# Minibinder design against a Macrococcus helix-turn-helix protein

The target is a helix-turn-helix domain-containing protein from Macrococcus.

Target sequence: MVDVEELKRVMVNKGVTNERLSEELNIDPSTLYRRLKNKGSKFNIEEAQKIKEVLNLSDRAAIKIFFKK

Starting binder sequence: MSDKEEAEKLYDRSMSSLLNFMLKMEELVKERKLEEVAREFQNVVRNIAEGMTKLYKKNPELGKEYGKEVGEDIEGFSEFVVEYVKEELKKQ

Backbone model:
Amino acid sequence: MVDVEELKRVMVNKGVTNERLSEELNIDPSTLYRRLKNKGSKFNIEEAQKIKEVLNLSDRAAIKIFFKK
Amino acid sequence: MSDKEEAEKLYDRSMSSLLNFMLKMEELVKERKLEEVAREFQNVVRNIAEGMTKLYKKNPELGKEYGKEVGEDIEGFSEFVVEYVKEELKKQ
């Protein structure tokens, strides 16, 4: 289950908007917005890797946000 | 390098090895090499445990602290792995 609260916190700290992130992921902003509001959101491994790159997440942060239940 | 810095570096390397395993697992599951998935995961966890043991020997208090944190992360990660494999097998 994705830690959307921590993901949103990192986005704010790095100045990355939902709109910019949706462009990087090549998905609609409304789709990203809904995923960020839903604590049970699923990002596939490819999407999580792209978010990790855009936000420059450490491997530890990526595990904690995307790859734990 | 201080013991604390060594412990943080060990933590980071441990998480990197889990991510590397995840990428290998994605390929192995597509190829139905499930026994290899299990063996690769076992190898990663063993290597992490060996590193934590060395930390415990050098600094028992940091070993306890970091062992707990890394152990909790591995537990959550293993639950992710189980779910990932189950979901992928349903597709095929």

All structures here are modelled, and every effect on binding is a computed judgment of the modelled interface, not a measurement.

1. R13M+M52F changes Arg13 in the binder's first helix and Met52 in its second, neither of which has a steady contact with the target. The variant scores about level with the starting design, which remains the incumbent. Met13 and Phe52 do not engage the target either, and binder Glu83 stops resting against target Lys69. Added hydrophobic surface probably has little to offer where it meets no partner.

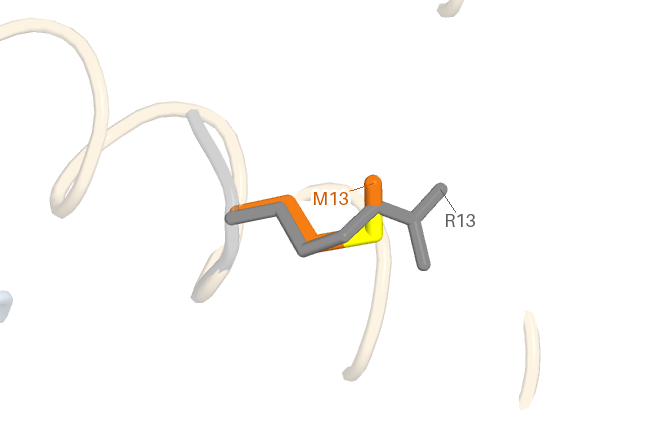
The R13M site, with no target residue near enough to draw; close-ups show the old side chain in gray, the new one in orange and target residues in blue. Throughout, dashed lines are the polar contacts of just the one model drawn; only those that persist from model to model count as bonds in the text.

2. G76D+F77V alters neighbors in the binder's third helix. Gly76 makes a backbone-to-backbone hydrogen bond with target Lys69, and Phe77 lies against target Ile63 and Phe67. The calculation disfavors the pair, and it is dropped. Asp76 leans on target Lys68 and Lys69 without the backbone bond, while Val77 only grazes the hydrophobic residues that the ring covered. Among other losses, binder Leu19 leaves target Phe67 and binder Asp73 gives up its salt bridge to target Lys68. Crowding at 76, a gap at 77, or both could be responsible.

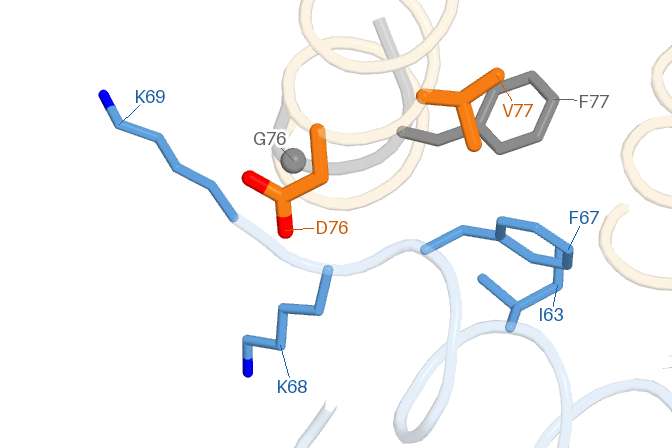
G76D+F77V beside target Ile63, Phe67, Lys68 and Lys69.

3. M15Y replaces a first-helix methionine that sits against target Asp59, Arg60 and Ile63. This variant is predicted to bind more tightly and becomes the incumbent. Tyr15 touches the same residues, and its flat, rigid ring may cover them better than a flexible methionine does. The surroundings shift too: binder Leu18 reaches target Ile63, binder Asp73 settles against target Lys64, and a salt bridge to target Arg60 forms from binder Glu69 as the one from Asp12 disappears. Hydrogen bonds from binder Glu8 and Tyr11 are lost, evidently at a tolerable cost.

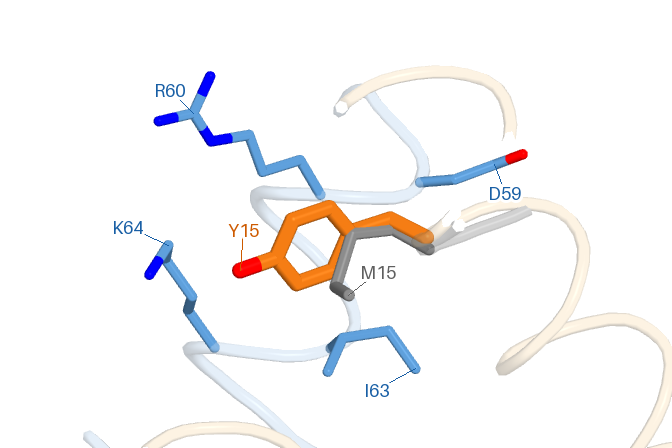
M15Y with target Asp59, Arg60, Ile63 and Lys64.

4. E26I+K90A changes binder Glu26, which touches target Ile45 from the first helix, and Lys90, which sits near the end of the third helix with no steady target contact. The pair scores above the incumbent, and both mutations are carried forward. Ile26 keeps the contact with Ile45 and Ala90 makes none, while binder Leu18 and Leu23 ease away from target Ile63 and Gln49, respectively. An aliphatic side chain is a more natural neighbor for isoleucine than a carboxylate is, so position 26 is a plausible source of the gain, but neither mutation is tested alone.

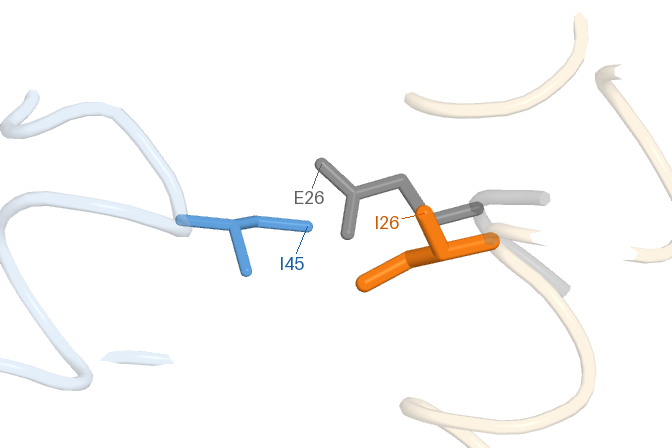
E26I next to target Ile45.

5. Y15M restores the original methionine in place of binder Tyr15, which contacts target Asp59, Arg60 and Ile63. Predicted binding is weaker, so tyrosine stays. Met15 touches the same residues, and the earlier polar network returns: binder Glu8 and Tyr11 regain their hydrogen bonds, and Asp12 again bridges to target Arg60 in place of Glu69. The comparison now favors tyrosine in both directions, suggesting that the ring and the arrangement it supports are worth more than those polar links.

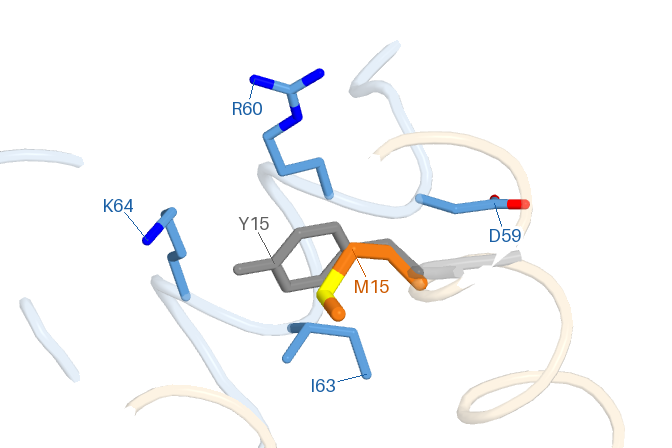
Y15M with target Asp59, Arg60, Ile63 and Lys64.

6. L18N+L19Y mutates adjacent leucines in the binder's first helix. Leu18 only brushes target Ile63, whereas Leu19 lies among target Lys52, Asp59, Ile63 and Phe67. The variant scores far below the incumbent and is discarded. It has no reliably predicted placement on the target, so its contacts cannot be read. Both mutations bring polar groups toward a largely hydrophobic patch, which may be costly, but their effects cannot be separated.

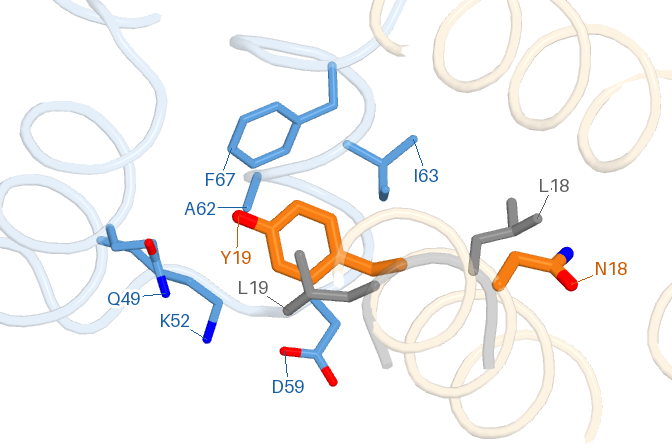
L18N+L19Y laid onto the incumbent's pose, with target Gln49, Lys52, Asp59, Ala62, Ile63 and Phe67.

7. L18R changes only binder Leu18, with its light touch on target Ile63. The calculation strongly disfavors it, again without settling on a dependable binding arrangement, and leucine is retained. So slight a contact does not explain so large a drop. Leu18 may help hold the binder's own helices together, or sit where a polar group would be buried on binding. Either would also fit the result with Asn18.

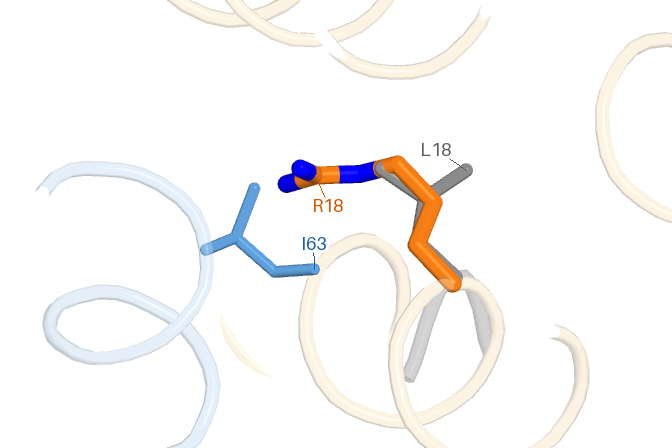
L18R laid onto the incumbent's pose, near target Ile63.

8. G76N+F80Y acts on the binder's third helix, where Gly76 hydrogen-bonds to the backbone of target Lys69 and Phe80 contacts target Ile45 and Phe67. This variant is predicted to bind much worse and is not kept. Tyr80 retains both partners, though its hydroxyl may be unwelcome between them. Asn76 touches Lys69 without the backbone bond, and binder Glu69 gains a contact with target Lys64. As in the Asp76 variant, binder Leu19 parts from target Phe67 and binder Asp73 from target Lys68. The repetition casts suspicion on position 76 without clearing Tyr80.

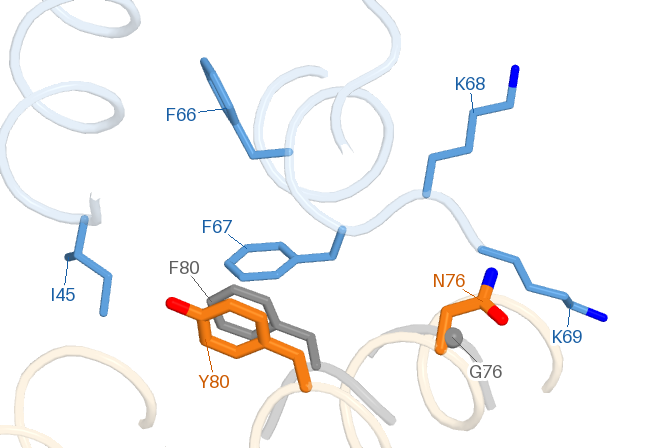
G76N+F80Y with target Ile45, Phe66, Phe67, Lys68 and Lys69.

9. F77L puts leucine in place of the binder ring that rests on target Ile63 and Phe67. Predicted binding is far weaker, and the incumbent stands. Leu77 makes only glancing contact with those residues and target Lys68. Farther along the third helix, binder Phe80 and Tyr84 both come off target Ile45. Hydrophobicity alone seems insufficient here: the ring probably fills the space in a way that seats the rest of the helix.

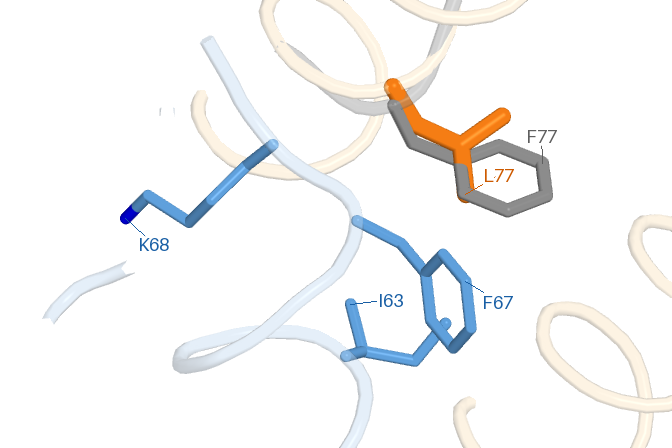
F77L with target Ile63, Phe67 and Lys68.

10. F77M tries a longer, unbranched side chain at the same binder position, where Phe77 spans target Ile63 and Phe67. It scores below the incumbent, though by less than leucine, and is set aside. Met77 holds Ile63 but not Phe67, and binder Phe80 again loses target Ile45. Valine, leucine and methionine all fail to make firm contact with Phe67, which suggests that this site wants an aromatic ring's breadth.

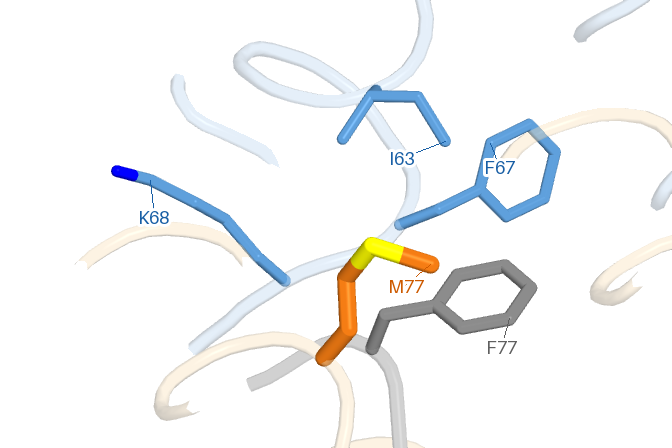
F77M with target Ile63, Phe67 and Lys68.

11. D73E+E83N changes acidic residues in the binder's third helix. Asp73 lies against target Lys64 and forms salt bridges with it and Lys68, while Glu83 pairs with target Lys69. The pair is heavily disfavored by the calculation and goes no further. Glu73 keeps only the bridge to Lys64, and Asn83 has no steady contact. The binder also loses the Gly76 backbone bond, the Leu19 contact with target Phe67 and the Phe77 contact with target Ile63. A longer acid at 73 or the missing charge at 83 may unseat the helix, but the variant cannot show which.

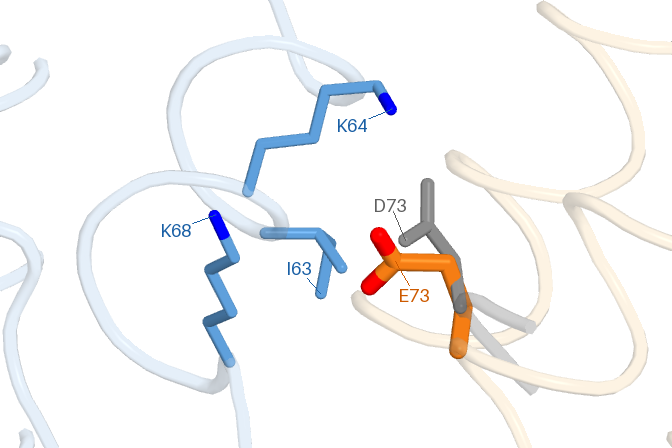
D73E with target Ile63, Lys64 and Lys68.

12. G76R gives a long, positive side chain to binder position 76, where glycine makes the backbone bond with target Lys69. The variant falls far below the incumbent in the calculation, so glycine stays. Arg76 lies along target Lys68 and Lys69 and hydrogen-bonds to the backbone of target Phe67, but its charge comes close to that of target Lys64. Once more, binder Leu19 loses Phe67 and binder Asp73 loses Lys68. Repulsion may contribute, yet the same losses accompany acidic, neutral and basic replacements. The likelier common cause is that a side chain here crowds the target's C-terminal tail.

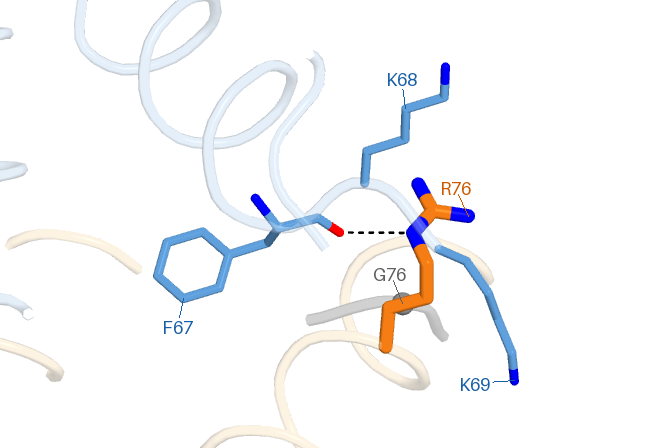
G76R with target Phe67, Lys68 and Lys69.

13. L19W enlarges the binder's first-helix leucine that contacts target Lys52, Asp59, Ile63 and Phe67. It is predicted to bind better and becomes the incumbent. Trp19 keeps all of those partners and extends to target Gln49 and Ala62, so the indole probably fills a hollow that leucine only partly occupied. Binder Leu18 regains target Ile63, and binder Glu69 settles against target Lys64. Meanwhile binder Tyr15 leaves target Asp59, and both the Asp73 bridge to target Lys68 and the Gly76 backbone bond vanish. Those polar links are thus dispensable in this design, which supports crowding as the problem at 76.

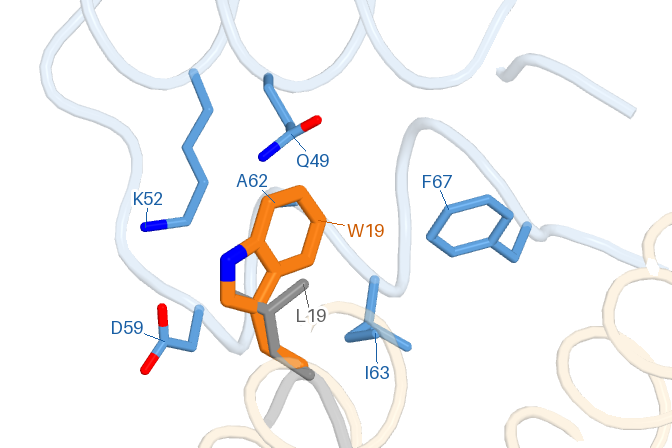
L19W among target Gln49, Lys52, Asp59, Ala62, Ile63 and Phe67.

14. E79Y replaces a glutamate in the binder's third helix that just skims target Lys69. The calculation sees essentially no difference, and the incumbent is unchanged. Tyr79 finds no steady partner. Elsewhere, binder Tyr15 gains a hydrogen bond to target Lys64 while binder Glu69 stops resting against that lysine. Position 79 seems too peripheral for a ring to help.

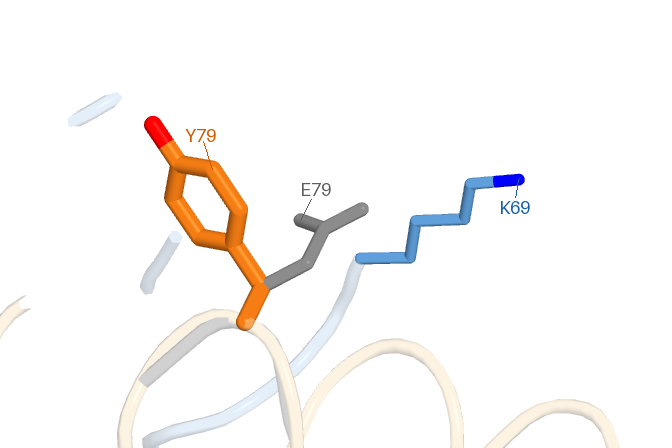
E79Y near target Lys69.

15. E79K reverses the charge of the same binder glutamate, at the fringe of target Lys69. It scores on a par with the incumbent and is not adopted. Lys79 skims Lys69 much as glutamate did. With acidic, aromatic and basic residues faring alike, this position probably points mostly into solvent.

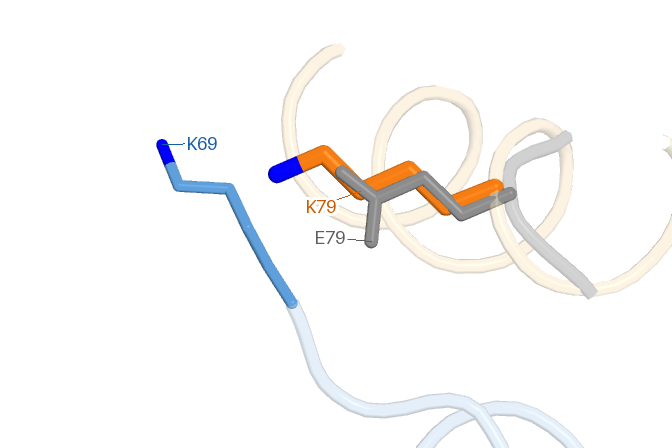
E79K near target Lys69.

16. W19Q+F80M removes aromatic rings from the binder's first and third helices. Trp19 contacts target Gln49, Lys52, Asp59, Ala62, Ile63 and Phe67, and Phe80 contacts target Ile45 and Phe67. Predicted binding is much worse, and the incumbent is retained. The variant cannot be placed on the target with confidence, so no new contacts can be assigned. Stripping both rings from around Phe67 plausibly empties the center of the interface, though each mutation's share is unknown.

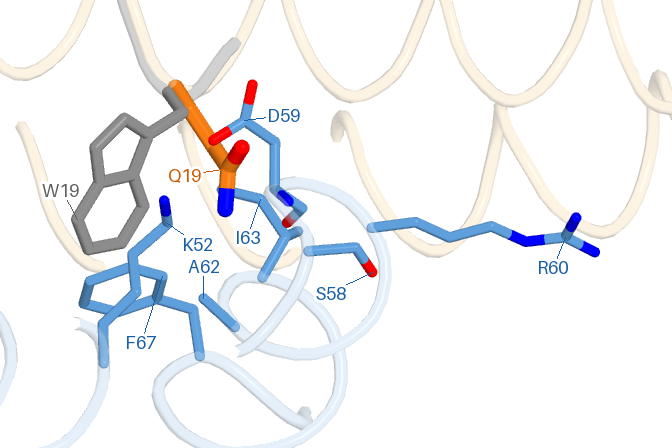
W19Q laid onto the incumbent's pose, with target Lys52, Ser58, Asp59, Arg60, Ala62, Ile63 and Phe67.

The best design overall is variant 13, which carries M15Y+L19W+E26I+K90A. It scores far above the starting design, and its interface is predicted with confidence.

Final binder sequence: MSDKEEAEKLYDRSYSSLWNFMLKMIELVKERKLEEVAREFQNVVRNIAEGMTKLYKKNPELGKEYGKEVGEDIEGFSEFVVEYVKEELAKQ

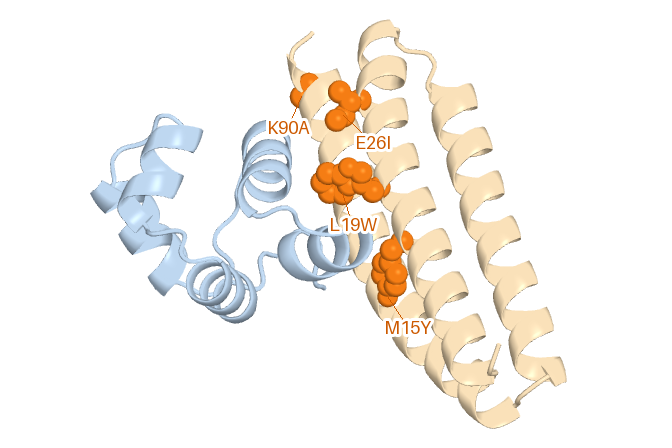
The final complex, with the target in pale blue, the binder in pale orange and the side chains that differ from the start as orange spheres.

For this target, the predictions favor broad hydrophobic coverage of Ile45, Ile63 and Phe67 by the binder's first and third helices. Single mutations give the clearest support to aromatic side chains on the binder: tyrosine at 15 against target Arg60 and Ile63, tryptophan at 19 reaching from target Gln49 and Lys52 to Phe67, and phenylalanine at 77 across Ile63 and Phe67. Binder Met22, Ile26, Phe80 and Tyr84 cover the Ile45 end, although the evidence for 26 and 80 comes from paired mutations and the other two are untested.

Around that core, the modelled interface matches the target's positive rim with acids. Binder Glu8 and Glu69 pair with target Arg60, Glu69 and Asp73 with target Lys64, and Glu75 with target Lys69, while binder Ser16 hydrogen-bonds to target Asp59. Individual polar links come and go in favored variants, so they appear more negotiable than the packing.

The calculations argue for keeping glycine at binder position 76 and leucine at 18. They argue against a side chain at 76, a polar or charged residue at 18, a non-aromatic residue at 77, and the combinations D73E+E83N and W19Q+F80M. The mutations tried at 13, 52 and 79 make little predicted difference.